# Reshaping a two-helix minibinder against GrpE

Target, the protein GrpE from a Chloroflexota bacterium: MENPDPMETVLEGEPTPPSPSLDSQPAPSAPSEAAAPDPVAELKAQIEAASAKAAEYLDGWQRARADFANYKKRIERENADLSQTVAATVLTRILPALDDFDLAMKTAPADGDGAKWAEGIALVHRKLKAILENEGIQRINADGQPFDPNFHEAVVHEETDSHPEGHVIEVLRQGYKLGDRVIRPALVKVAK

Starting minibinder: MSKKKKIKKKHYKIALKIAKKFADLILDFIENGELSPAQKKFLKKIRKKFLDIVIDFEEKLKQ

Modelled complex:
Amino acid sequence: MENPDPMETVLEGEPTPPSPSLDSQPAPSAPSEAAAPDPVAELKAQIEAASAKAAEYLDGWQRARADFANYKKRIERENADLSQTVAATVLTRILPALDDFDLAMKTAPADGDGAKWAEGIALVHRKLKAILENEGIQRINADGQPFDPNFHEAVVHEETDSHPEGHVIEVLRQGYKLGDRVIRPALVKVAK
Amino acid sequence: MSKKKKIKKKHYKIALKIAKKFADLILDFIENGELSPAQKKFLKKIRKKFLDIVIDFEEKLKQ
């Protein structure tokens, strides 16, 4: 290993920084003979320059890391938004058939052959709901709840004594969610 | 395959699985359940809607 160019020769004897003796040196040295550069001062300047450059690179690296972290967060948010939009679009194709079940159950006569008809259909409906739940799809609980624009869409407002103001009176069309993602909000009548 | 296309394909697979399970469950009730003709007629109508969805989504998954 060769010593770096200026060897220990410049490092002979630790430079003692002059105390700032407050006294100026006698002014007239013959500086016309250009004083040889002070090797210790030159090394200190080089160390300071290298340290400043290292700090500059560290700052740049930290900024780049922060920029990448921010980029990564943005991409993750955009992917989640895309996934929610696609899920709503695709899974909404299933929902009209479920709405037909809900309507049939709601409009079936309450007695006689209508009640037997509804009872048999309700069994099928419950098993279909179980399949949805196994896939992570849940009906939005809206009946009797306070209106929540994240989960409900109010299409009718009605004055009533039966429910507090701002509460859902009736679910007009069931809403569905996949985990935390709303596939379709519940259409509701809200008390005003 | 683009990321948007992969996400779309994943959701088509989920929806297809559900529609097939619905169609199969409904068929079991039609064939093996004690149902009136009116109940069978309703369930056949509903099952057809799920079968149409199955066909459509299988085509989209091939693309």
């Amino acid at each position: 290993m060769e010593n770096p160019d200026p060897m220990e020769t410049v490092l002979e004897g630790e430079p003692t920084p002059p105390s700032p003796s407050l006294d100026s040196q006698p002014a007239p040295s013959a500086p016309s003979e250009a004083a040889a550069p002070d090797p210790v001062a030159e090394l200190k300047a080089q160390i300071e320059a290298a340290s400043a450059k290292a700090a500059e690179y560290l700052d740049g690296w930290q900024r780049a890391r922060a920029d990448f972290a921010n980029y990564k967060k943005r991409i993750e948010r955009e992917n989640a938004d895309l996934s929610q939009t696609v899920a709503a679009t695709v899974l909404t194709r299933i929902l009209p058939a479920l709405d037909d079940f809900d309507l049939a159950m709601k409009t079936a006569p309450a007695d006689g052959d209508g009640a037997k008809w509804a009872e048999g259909i309700a069994l099928v409906h419950r098993k279909l709901k179980a399949i949805l739940e196994n896939e992570g799809i849940q009906r939005i609980n809206a009946d009797g709840q306070p209106f929540d624009p994240n989960f409900h869409e109010a299409v009718v407002h009605e004055e009533t004594d039966s429910h507090p103001e701002g509460h859902v009176i009736e679910v007009l069309r069931q809403g569905y969610k996949l985990g935390d993602r709303v596939i379709r909000p519940a259409l509701v009548k809200v008390a005003k | 395959m683009s990321k948007k296309k992969k996400i779309k394909k994943k959701h088509y697979k989920i929806a297809l699985k559900i529609a097939k399970k619905f169609a199969d469950l409904i068929l079991d009730f039609i064939e093996n359940g004690e149902l009136s003709p009116a109940q069978k007629k309703f369930l056949k109508k509903i099952r057809k809607k799920f079968l149409d969805i199955v066909i459509d989504f299988e085509e989209k998954l091939k693309q």

The site is mostly helical. A hydrophobic strip runs from target L82 and V86 through V90, I94 and L98 to F101, flanked by W117, I121, V124, L128 and I131. Charged R93, D100 and E135 line its edges. Residues numbered up to 63 here belong to the binder, and higher numbers to GrpE.

All structures and effects on binding are computed judgments of a modelled interface, not measurements. Each mutant is compared with the parent sequence, the best design up to that point.

## Along the hydrophobic strip

What happens with A15→L, in helix 1?

Result: The modelled interface deteriorates sharply. Alanine only grazes target V90, L91 and I94, and with leucine no reliable binding arrangement emerges. The apparent gap may be too shallow for a larger side chain.

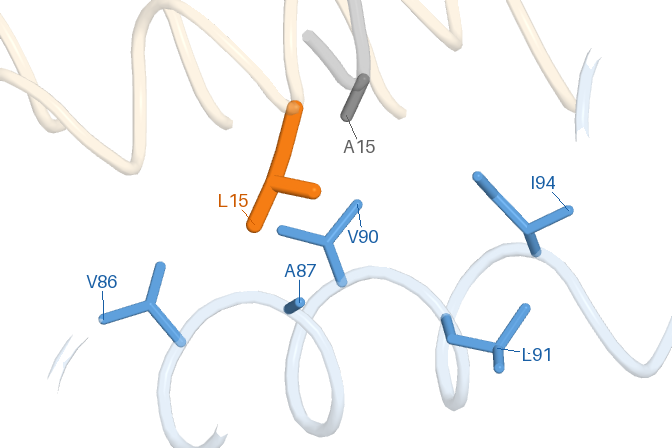
A15→L near target V90, L91 and I94, with the old side chain gray, the new one orange and target residues blue. Each close-up shows one of several predicted models, with close polar atoms joined by dashes; the text counts only contacts that most of the models share.

How does Q39→D/I53→F fare in helix 2?

Result: It underperforms badly in silico. Q39 hydrogen-bonds to the backbone of target K116 and W117, while I53 just brushes R93 and I94. The mutant cannot be placed with confidence. A shorter, charged residue at 39 or a bulky ring at 53 could be responsible.

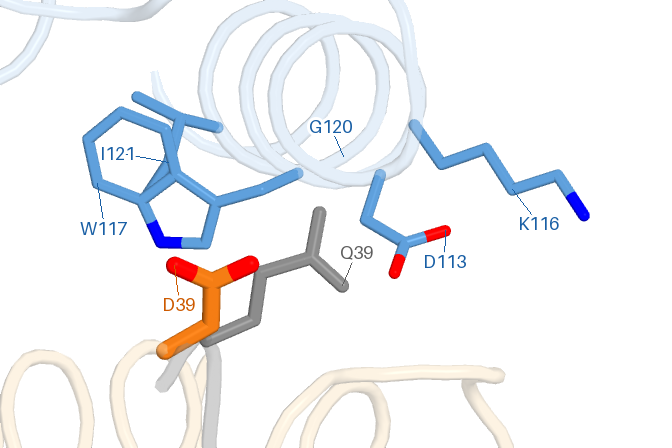
Q39→D beside target K116, W117 and I121.

What about methionine in both helices, F22→M/I46→M?

Result: The modelled interface improves, and this becomes the parent sequence. M22 keeps phenylalanine's contacts with target L98, L128, I131 and L132 and adds I94, while binder I26 now reaches L128. M46 meets D100 and F101 as isoleucine did. A flexible chain may fit the hydrophobic pocket at 22 better than a rigid ring, though neither replacement is tested alone.

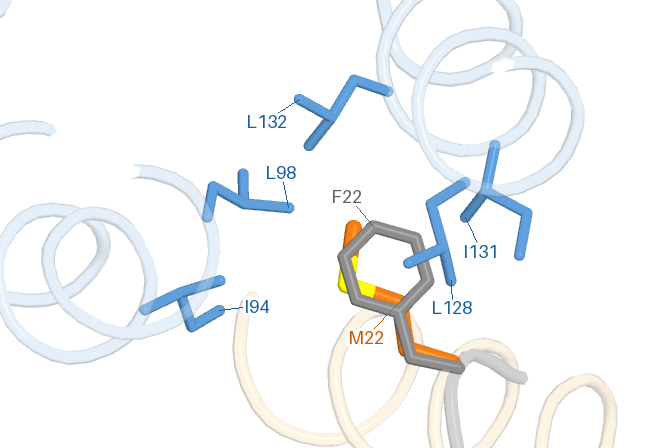
F22→M among target I94, L98, L128, I131 and L132.

## The W117 end and the center of the site

What does adding a hydroxyl through F42→Y do?

Result: The mutant falls far behind in silico. F42 nestles among target F101, A104, W117 and I121, whereas tyrosine retains only F101 and W117. This nonpolar pocket probably accommodates the hydroxyl poorly.

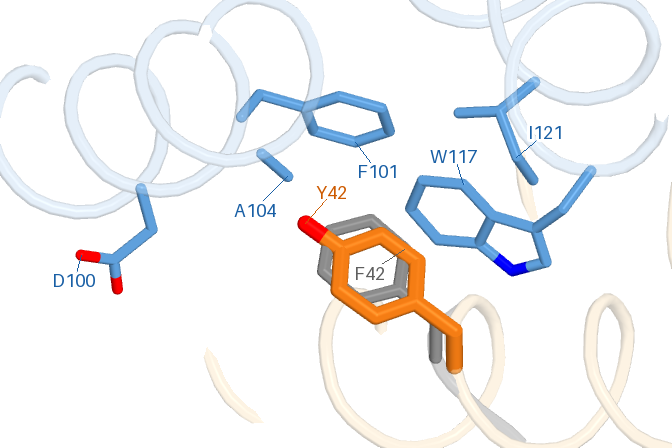
F42→Y with target F101, A104, W117 and I121.

How does A19→R affect helix 1?

Result: The modelled interface deteriorates greatly. A19 lightly touches target I94, and the arginine mutant has no trustworthy pose. A long, charged chain seems ill suited to a spot so near the hydrophobic strip.

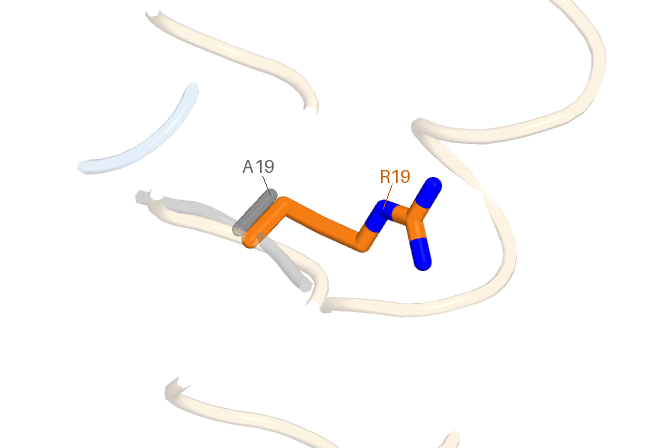
A19→R, with no target residue close enough to be drawn.

What comes of A38→Q/F42→Y?

Result: This pair underperforms by a wide margin in silico. A38 skims target W117 and F42 sits against it, but the mutant's placement is uncertain. Y42 is already costly alone, so glutamine's own effect is unclear.

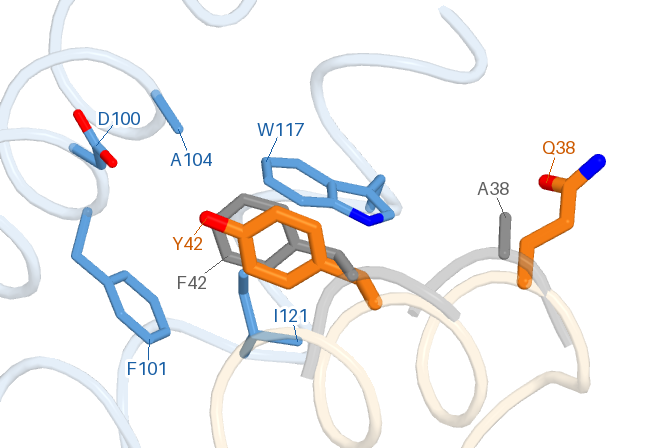
A38→Q/F42→Y near target F101, A104 and W117.

And K21→P/F42→M?

Result: The modelled interface deteriorates markedly. Proline, which tends to disrupt helices, keeps target I131 but forfeits lysine's salt bridge to E135. The binder shifts, and M42 leaves F101, W117 and I121 to lie against A104, A108 and P109. Either replacement could drive the loss.

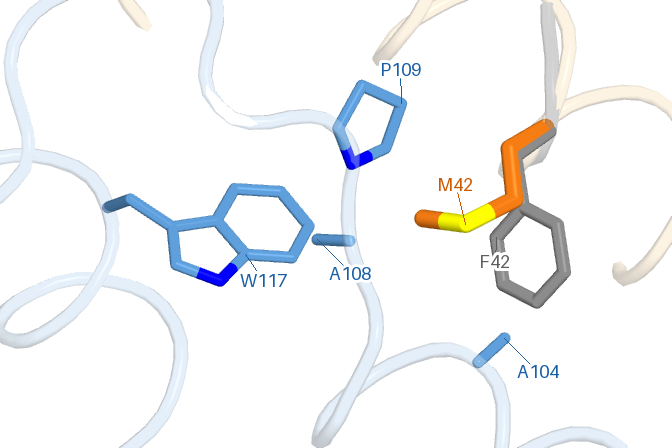
F42→M near target A104, A108, P109 and W117, with the old binder laid onto the new pose.

What follows from F50→H, in helix 2?

Result: It heavily underperforms in silico. Histidine still touches target A97, but the binder moves, and M22 loses I131 and L132. A smaller, polar ring may support the hydrophobic center less well, with consequences for the other helix.

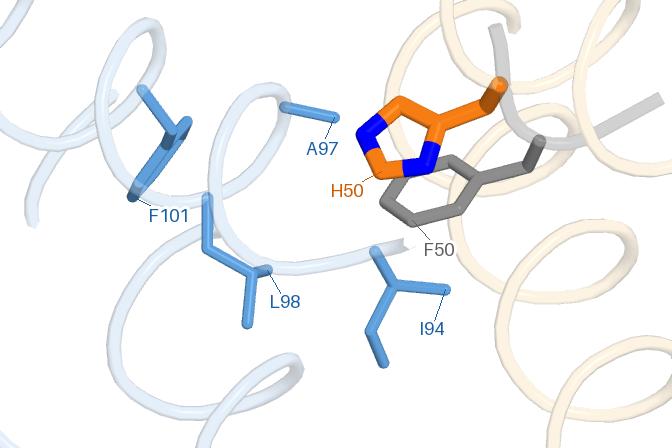
F50→H beside target I94, A97, L98 and F101.

What do the aromatic replacements I18→F/Q39→Y bring?

Result: A steep deterioration of the modelled interface. In the parent sequence, I18 rests on target I94 and E135, and Q39 bonds to the backbone around W117. The mutant finds no dependable position. Crowding is plausible at either site.

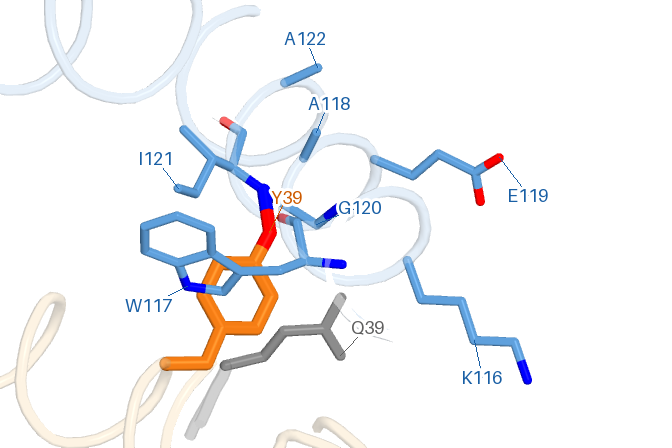
Q39→Y near target K116, W117, G120 and I121.

How does L25→V/F57→E compare?

Result: It underperforms in silico. V25 retains leucine's partners, target K127, L128 and I131. E57 keeps V90 and swaps phenylalanine's packing on R93 for a salt bridge. That bridge may not repay the nonpolar surface given up at the two positions.

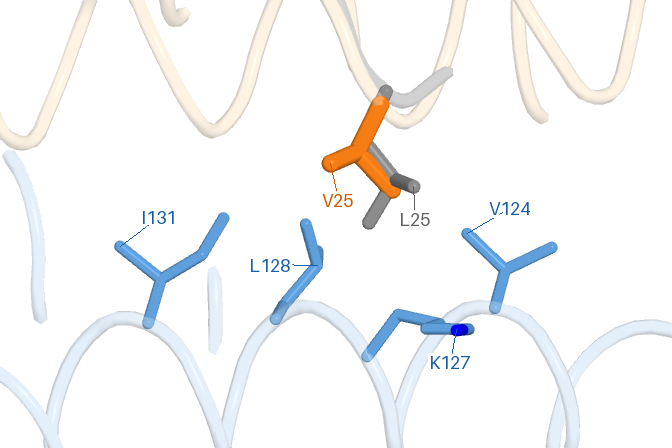
L25→V against target K127, L128 and I131.

What is the effect of A19→W?

Result: The modelled interface deteriorates severely. Tryptophan turns a faint touch on target I94 into packing on V90 and I94, while binder K49 loses A97. The added contacts do not explain the decline, though the large ring may disturb how the helices sit.

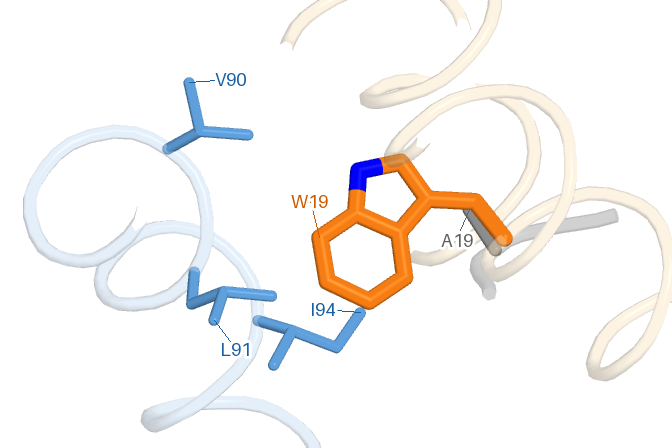
A19→W by target V90, L91 and I94.

Where does A19→L/L25→Y lead?

Result: The mutant trails far behind in silico. L19 presses on target I94, but the binder shifts, and Y25 contacts V124 and K127 while giving up L128 and I131. The two effects cannot be separated, although every enlargement tried at 19 accompanies a large drop.

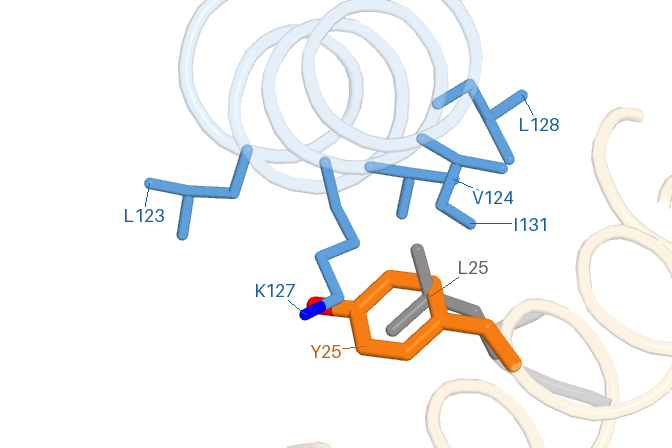
L25→Y near target V124, K127, L128 and I131.

## The start of helix 1

What does H11→M change?

Result: The modelled interface deteriorates. In the parent sequence, H11 hydrogen-bonds to target S83 and lies against S83, V86 and A87. Methionine keeps only V86 and A87, apparently gaining too little in exchange.

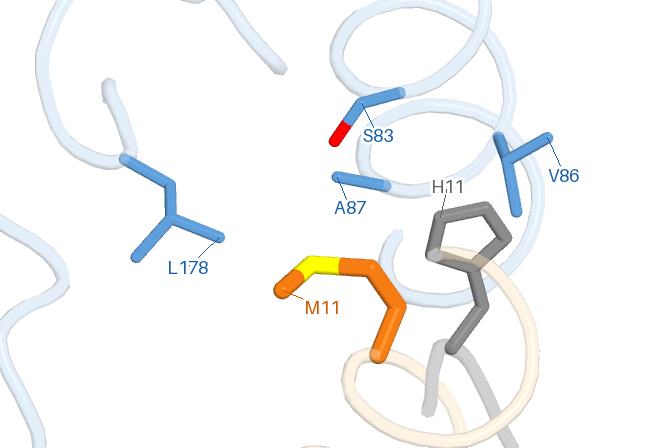
H11→M near target S83, V86 and A87.

And H11→Y?

Result: It outperforms the parent sequence in silico and replaces it. Tyrosine also gives up the bond to target S83, so that bond is dispensable. It contacts A87, V90 and the strand residue L178, while binder I18 gains L132. Settling toward V90 may be what helps.

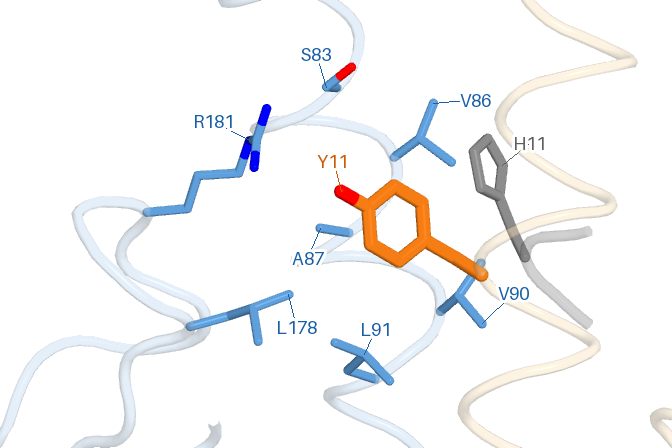
H11→Y with target S83, A87, V90 and L178.

What happens at the binder's tip with K3→H?

Result: The modelled interface is essentially unchanged, and K3 stays. Lysine hardly reaches target N79 and L82, whereas histidine packs against N79 and hydrogen-bonds to it. Such a peripheral bond probably offers little over bonding to water.

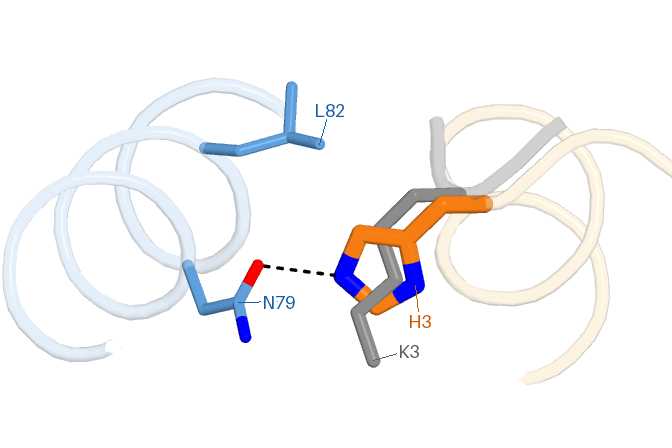
K3→H beside target N79 and L82.

What does trimming the side chain with Y11→A do?

Result: The two perform about equally in silico, and Y11 is retained. Alanine loses target L178 but touches V86, A87 and V90, so the ring appears unnecessary. In these comparisons, tyrosine and alanine both reach V90 and methionine does not, which may matter more than size.

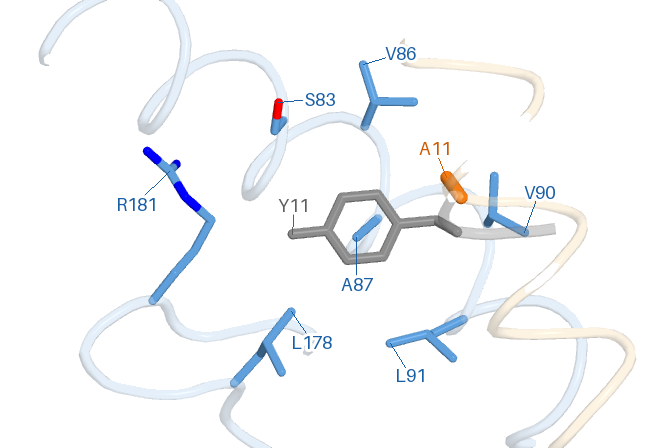
Y11→A near target V86, A87, V90 and L178.

## Helix 2 beside target D100

How does the polar replacement M46→N fare?

Result: The modelled interface improves, and N46 is carried forward. Methionine lies against target D100 and F101. Asparagine contacts A97 and F101, and binder F42 now reaches D100. No new hydrogen bond appears, so the shorter chain may simply let this helix settle better.

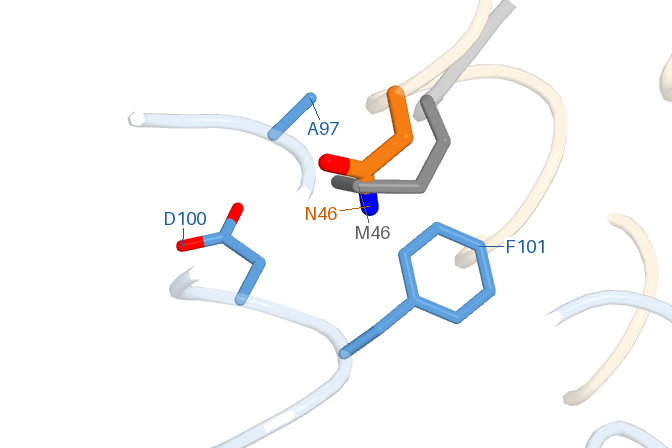
M46→N with target A97, D100 and F101.

## What GrpE wants from a binder

The best design overall carries H11→Y/F22→M/I46→N. It far outperforms the starting sequence in silico, and its interface is predicted with confidence.

Final sequence: MSKKKKIKKKYYKIALKIAKKMADLILDFIENGELSPAQKKFLKKNRKKFLDIVIDFEEKLKQ

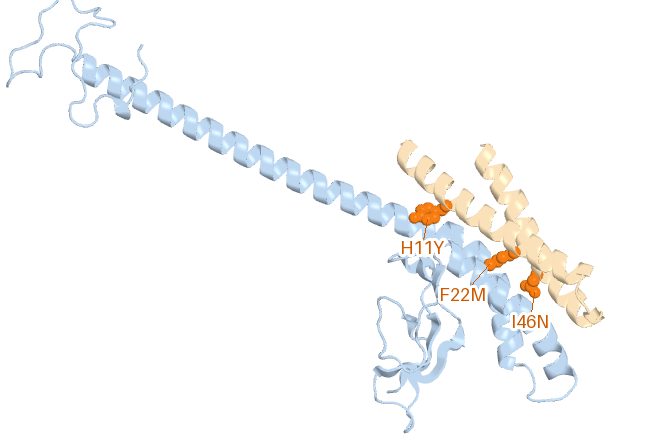
The final complex, with GrpE pale blue, the binder pale orange and side chains that differ from the start as orange spheres.

The predictions favor a well-fitted hydrophobic core. Binder M22 sits among target I94, L98, L128, I131 and L132, flanked by binder I18 and L25. Phenylalanine is preferred at 42, against F101 and W117, and at 50, against A97 and L98. Position 11 accepts tyrosine or alanine near V90, and position 46 favors short, polar asparagine over methionine.

At the edges, the best model keeps salt bridges from binder K17 and K21 to target E135, K49 to D100, and D56 to R93. It also keeps Q39's bond to the W117 backbone and F57's packing on V90 and R93. These features are either untested or changed only alongside another replacement.

The predictions argue against enlarging A15 or A19, making the rings at 42 or 50 more polar, and putting methionine at 11. They also give little reason to trust an added contact for its own sake, since new packing, a new salt bridge and a new hydrogen bond each appear in mutants that do no better in silico.